Q: The target is a HIT domain-containing protein from Entomoplasmatales, possibly a single domain of it.

Target sequence: MLKKDCLFCQIINGEVPSSKVYENEYVYAFLDIFPNSDGHTLVIPKLHSDYFSDTEDLYLAEVAKASKLIANRIYDTLKPKGINYIINEKEEAFQQVFHYHMHVIPKYHRQEGYNFNINPNDDLTSLDEIKNKIAIK

Starting antibody Fv, numbered sequentially along each chain: VH: QVQLVQSGAEVKKPGASVKVSCKASGYTFTSYNIVWVRQAPGQGLEWMGDLQPYNGKTFYSENFKGRVTMTRDTSTSTVYMELSSLRSEDTAVYYCARPLYKRLGLKHWGQGTLVTVSS VL: DIQMTQSPSSLSASVGDRVTITCQASQDVPYALSWYQQKPGKAPKLLIYYLTTLEDGVPSRFSGSGSGQDYTLTISSLQPEDFATYYCLQGSPKSWTFGQGTKLEIK

A: All structures and effects here come from computational prediction, and none is a measurement.

Q: The first mutant is VH Y32→Q + VL Y49→T + VL T52→N. VH Y32 hydrogen-bonds to target E91 and rests against it and Q96. VL Y49 grazes target L7, and VL T52 grazes target E15, V16 and P17. Does it bind worse than the starting template?

A: Yes, it is predicted to bind far worse. It has no reliable pose, so its contacts cannot be read. Losing two aromatic rings may remove support for the binding loops, but no single mutation can be blamed.

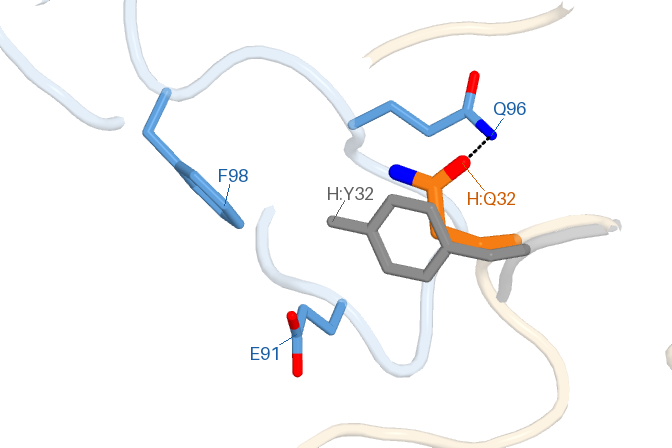
VH Y32→Q near target E91, Q96 and F98, with the old side chain gray, the new one orange and target residues blue. In every panel, a dashed line is a polar contact in that particular model; a bond that most other predictions lack is treated as absent in the text.

Q: Would VH Y32→D + VH K102→Y leave binding unaffected? VH Y32 engages target E91 and Q96, while VH K102 forms a salt bridge with target D32, lies against F34 and hydrogen-bonds to its backbone.

A: Yes, predicted binding is essentially unaffected, and the template stays. VH Y102 lies against target F34 and makes a backbone hydrogen bond to Q96, but the lysine's salt bridge is gone. VH D32 puts a negative charge near target E91. VH R98 gains a salt bridge to that glutamate, while VH T28 and S31 lose hydrogen bonds. Gains and losses probably cancel.

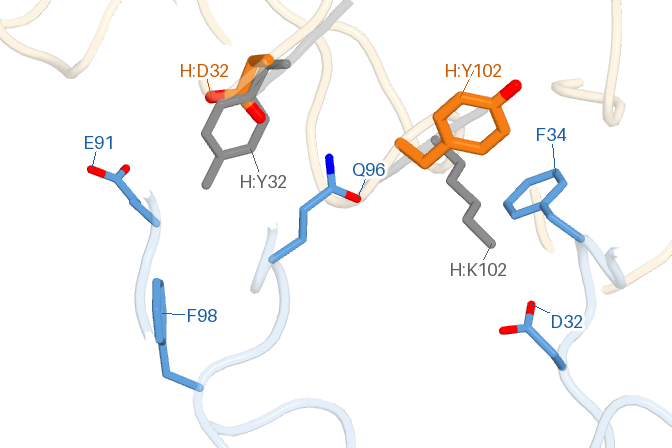
VH K102→Y and VH Y32→D with target D32, F34, E91 and Q96.

Q: Does VH R103→Y + VL Y50→F + VL P93→R give the target a stronger partner? VH R103 leans on target F34, which VL P93 only brushes. VL Y50 sits against target L7, I11, V16 and I33 and hydrogen-bonds to the backbone of P17.

A: No, a much weaker one is predicted, with no dependable placement. Phenylalanine lacks the hydroxyl for the bond to target P17, which may matter, though either mutation beside F34 could also be responsible.

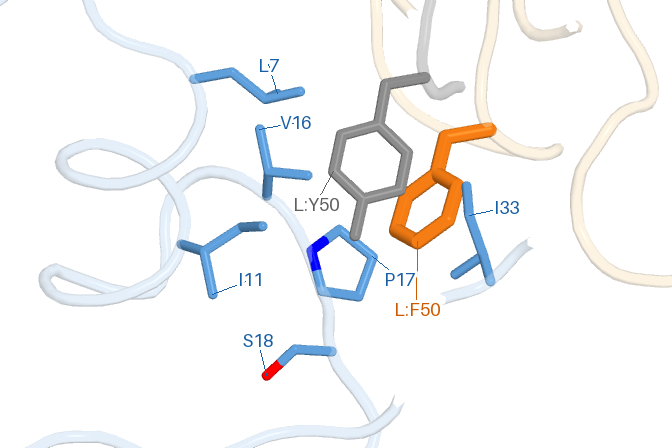
VL Y50→F among target L7, I11, V16, P17 and I33.

Q: Is the binder improved by VH L104→F + VL Y50→R? VH L104 touches target F34, and VL Y50 covers the patch around target L7, I11 and V16.

A: It appears not; predicted binding worsens sharply, and no convincing complex forms. Arginine brings a charge to a hydrophobic surface, and phenylalanine may crowd the space beside target F34. Either could do the harm.

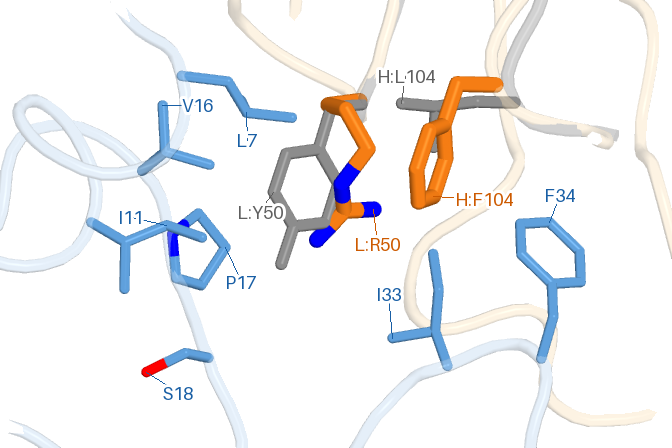
VL Y50→R and VH L104→F laid onto the earlier design's pose, near target L7, I11, V16, I33 and F34.

Q: VL T52 just reaches target E15, V16 and P17. Is the binder worse after VL T52→V?

A: No, it is expected to bind about the same, so the mutation is not kept. Valine swaps threonine's hydroxyl for a methyl and settles against target V16. That nonpolar match seems too small to make a difference in this template.

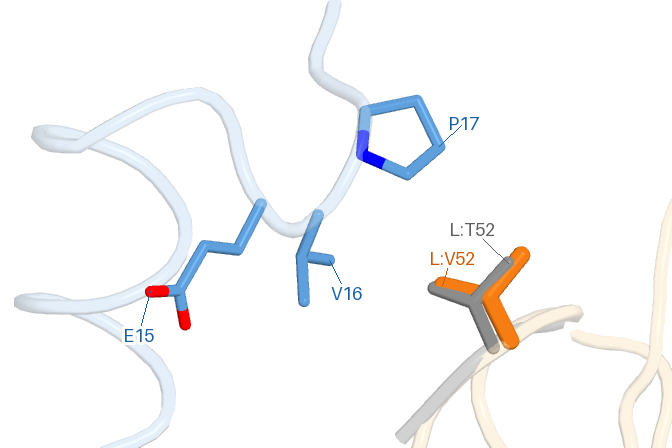
VL T52→V beside target E15, V16 and P17.

Q: Would VL P30→N + VL Y31→F leave binding unaffected? VL P30 skims target I33, and VL Y31 lies across target P17, S18 and I33.

A: Yes, the prediction is essentially unchanged, as is the template. VL N30 stays marginal and VL F31 covers the same target residues, which suggests that the ring does most of the work here. Elsewhere, VH Y32 stops pressing against target E91.

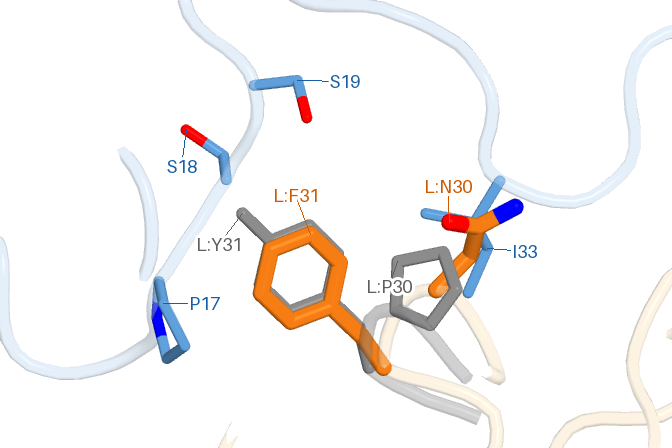
VL Y31→F and VL P30→N with target P17, S18, S19 and I33.

Q: Does VH L104→W, replacing the leucine against target F34, make a stronger partner?

A: No, a far weaker one in the prediction, without a trustworthy pose. This mutation comes alone, so the loss belongs to VH position 104. The likely explanation is too little room for a bulky ring, which also fits the earlier mutant with phenylalanine there.

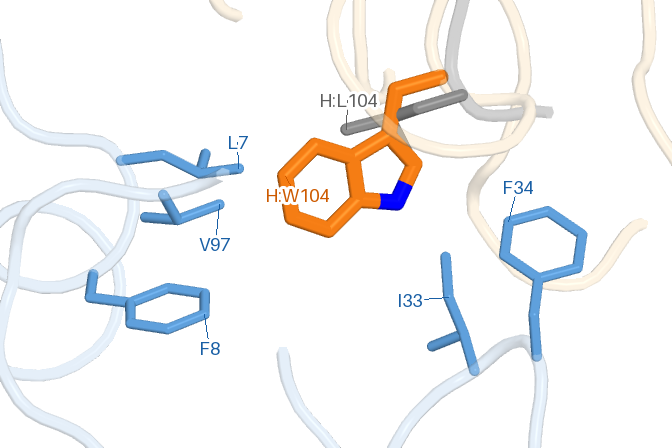
VH L104→W near target L7, F8, I33, F34 and V97.

Q: Is the binder improved by VH T28→N + VL T53→V? VH T28 contacts target E91 and E92, bonding to E91 through both backbone and side chain. VL T53 hydrogen-bonds to target Q10.

A: It appears so; predicted binding is better, and this mutant becomes the template. VH N28 hydrogen-bonds to target E92, while VL V53 trades the bond to Q10 for nonpolar contact with V16. VH Y32 loses its hold on target E91. An amide suits a glutamate and valine suits valine, so either mutation may supply the gain.

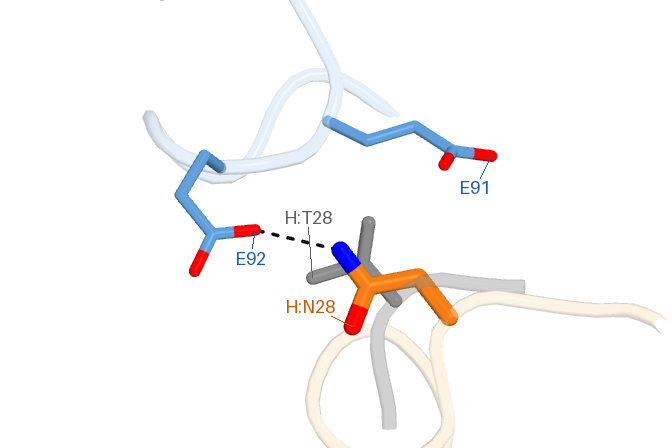
VH T28→N beside target E91 and E92.

Q: In this template, VL T52 lightly touches target E15 and P17. Is the binder worse after VL T52→V?

A: No, it is predicted to bind better, and the mutation is carried forward. VL V52 again meets target V16, but now has VL V53 beside it. The two valines plausibly form a continuous hydrophobic surface, which would explain why the same mutation was neutral next to threonine.

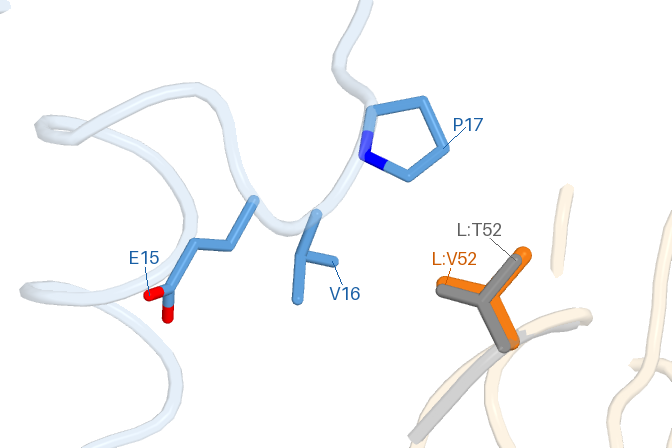
VL T52→V with target E15, V16 and P17.

Q: VH K102 now only rests on target F34, without its salt bridge. Would VH K102→Y leave binding unaffected?

A: Yes, essentially unaffected in the model, and the template stands. VH Y102 keeps the contact with target F34 and adds a backbone hydrogen bond to Q96. VH Y32 regains its bond to target E91, VH L104 reaches target I33, and VL P93 closes on target F34. These additions do not explain the flat result.

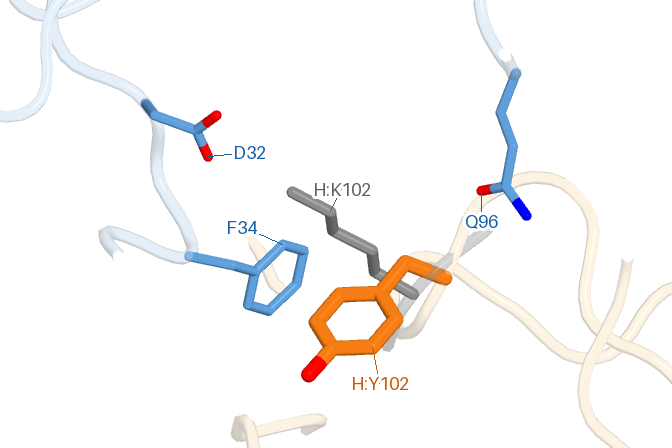
VH K102→Y near target D32, F34 and Q96.

Q: Does VH Y101→W + VH L104→F + VL Y50→I give a stronger partner? VH Y101 lies against target Q96 and V97, and VH L104 against target F34. VL Y50 spans target L7, I11, V16, P17 and I33 and bonds to the P17 backbone.

A: No, the predicted partner is much weaker, and its position on the target is uncertain. Isoleucine is hydrophobic but lacks tyrosine's reach and hydroxyl, while both VH mutations add bulk. Their effects cannot be separated.

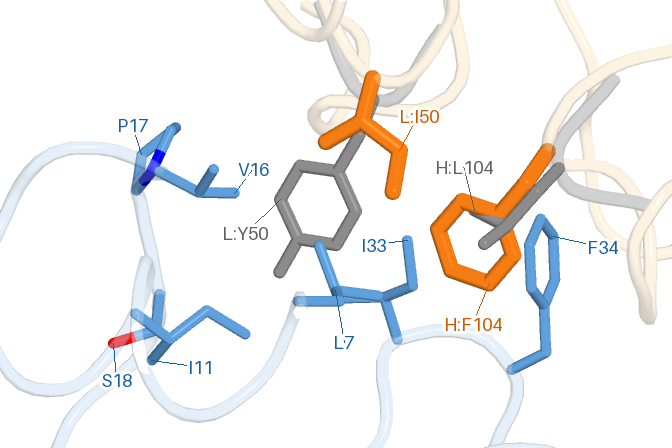
VL Y50→I and VH L104→F with target L7, I11, V16, P17, I33 and F34.

Q: Is the binder improved by VH Y32→D + VH K102→Y + VL G91→S? VH Y32 now only grazes target E91 and Q96. VH K102 rests on target F34, which VL G91 brushes.

A: It appears so; computed binding improves, and all three enter the template. VH Y102 lies on target F34 and bonds through its backbone to Q96. VH D32 just reaches target Q96, and VL S91 remains at the fringe of target F34. The VH pair was neutral in the starting design, but now has less to lose, since the old salt bridge and hydrogen bonds at these positions are already gone. The serine may also help shape its loop, but the contacts leave the cause open.

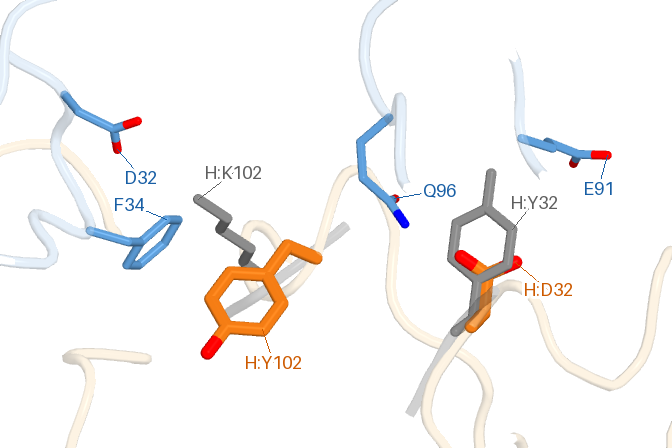
VH K102→Y and VH Y32→D with target D32, F34, E91 and Q96.

Q: Is the binder worse after VH S31→D + VL P93→F? VH S31 makes a backbone hydrogen bond to target Q96, and VL P93 skims target F34.

A: No, it is predicted to bind about the same, and neither mutation is kept. VH D31 loses that bond and sits near the like charge of target E92, while VL F93 finds no lasting contact. The contacts do not show why this costs so little.

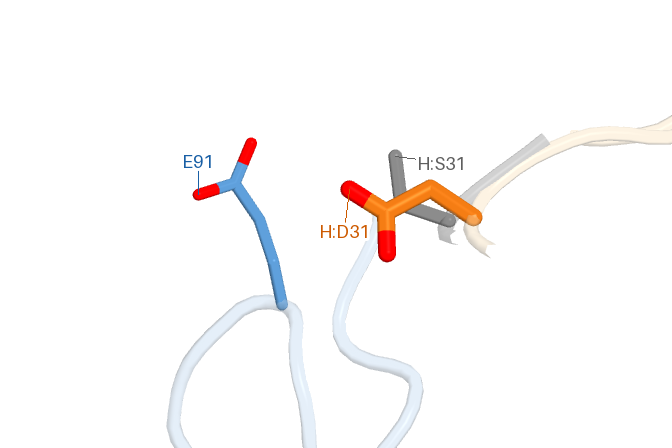
VH S31→D near target E91.

Q: Would VH Y54→I + VL P30→E + VL Y50→H leave binding unaffected? VH Y54 meets target F94, VL P30 grazes target I33, and VL Y50 covers the hydrophobic patch and bonds to target P17.

A: No, predicted binding drops, so the template stays. VH I54 still meets target F94 and VL E30 stays peripheral, but VL H50 keeps only target L7 and V16. VL Y31 also loses a hydrogen bond it has in this template to target S19, while VH S31 gains one to target E91. The smaller, more polar ring at VL 50 is a likely cause, though it is not isolated.

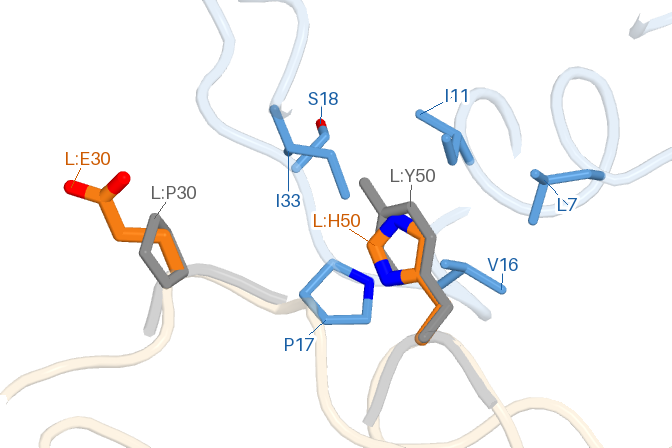
VL Y50→H and VL P30→E near target L7, I11, V16, P17 and I33.

Q: Does VH Y102→L + VH L104→I + VL V53→P make a stronger partner? VH Y102 and L104 both touch target F34, the tyrosine also bonds through its backbone to target Q96, and VL V53 sits on target V16.

A: No, a far weaker one is predicted. VH I104 and VL P53 keep their partners, but VH L102 leaves target F34 and merely rests on Q96. VL Y50 loses its bond to target P17, and VL V52 loses target V16. Proline may distort that VL loop, though the VH mutations could contribute too.

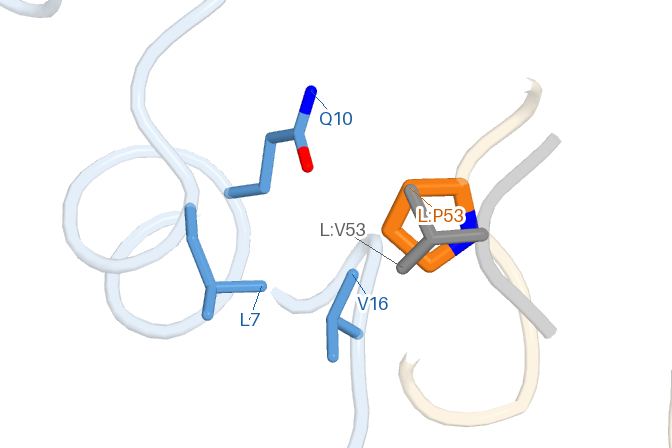
VL V53→P with target L7, Q10 and V16.

Q: Which design is best overall?

A: It carries VH T28→N + VH Y32→D + VH K102→Y + VL T52→V + VL T53→V + VL G91→S. It is predicted to bind far better than the start, with a confidently modelled interface.

Final sequence: VH: QVQLVQSGAEVKKPGASVKVSCKASGYNFTSDNIVWVRQAPGQGLEWMGDLQPYNGKTFYSENFKGRVTMTRDTSTSTVYMELSSLRSEDTAVYYCARPLYYRLGLKHWGQGTLVTVSS VL: DIQMTQSPSSLSASVGDRVTITCQASQDVPYALSWYQQKPGKAPKLLIYYLVVLEDGVPSRFSGSGSGQDYTLTISSLQPEDFATYYCLQSSPKSWTFGQGTKLEIK

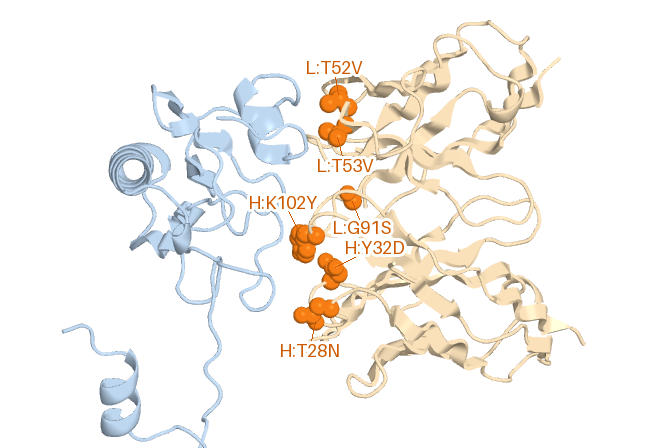
The final complex, with the target pale blue, the binder pale orange and side chains that differ from the start as orange spheres.

Q: What does this target want from a binder?

A: The predictions favor covering two hydrophobic areas. On target L7, I11, V16, P17 and I33, they favor VL Y50, with its broad ring and hydrogen bond to the P17 backbone, alongside valines at VL 52 and 53 and an aromatic ring at VL 31. Around target F34 sit VH Y102, R103 and L104 and VL A32, with leucine the best-supported choice at VH 104.

On the other flank, VH Y101 meets target L7, Q96 and V97, and VH Y54 meets target F94. The backbones of VH S31 and Y102 bond to target Q96, and the amide of VH N28 to target E92. The starting salt bridge to target D32 appears dispensable.

The predictions argue most directly against bulk at VH 104. They also discourage replacing VL Y50 or putting proline at VL 53, although those mutations only appear in combination with others.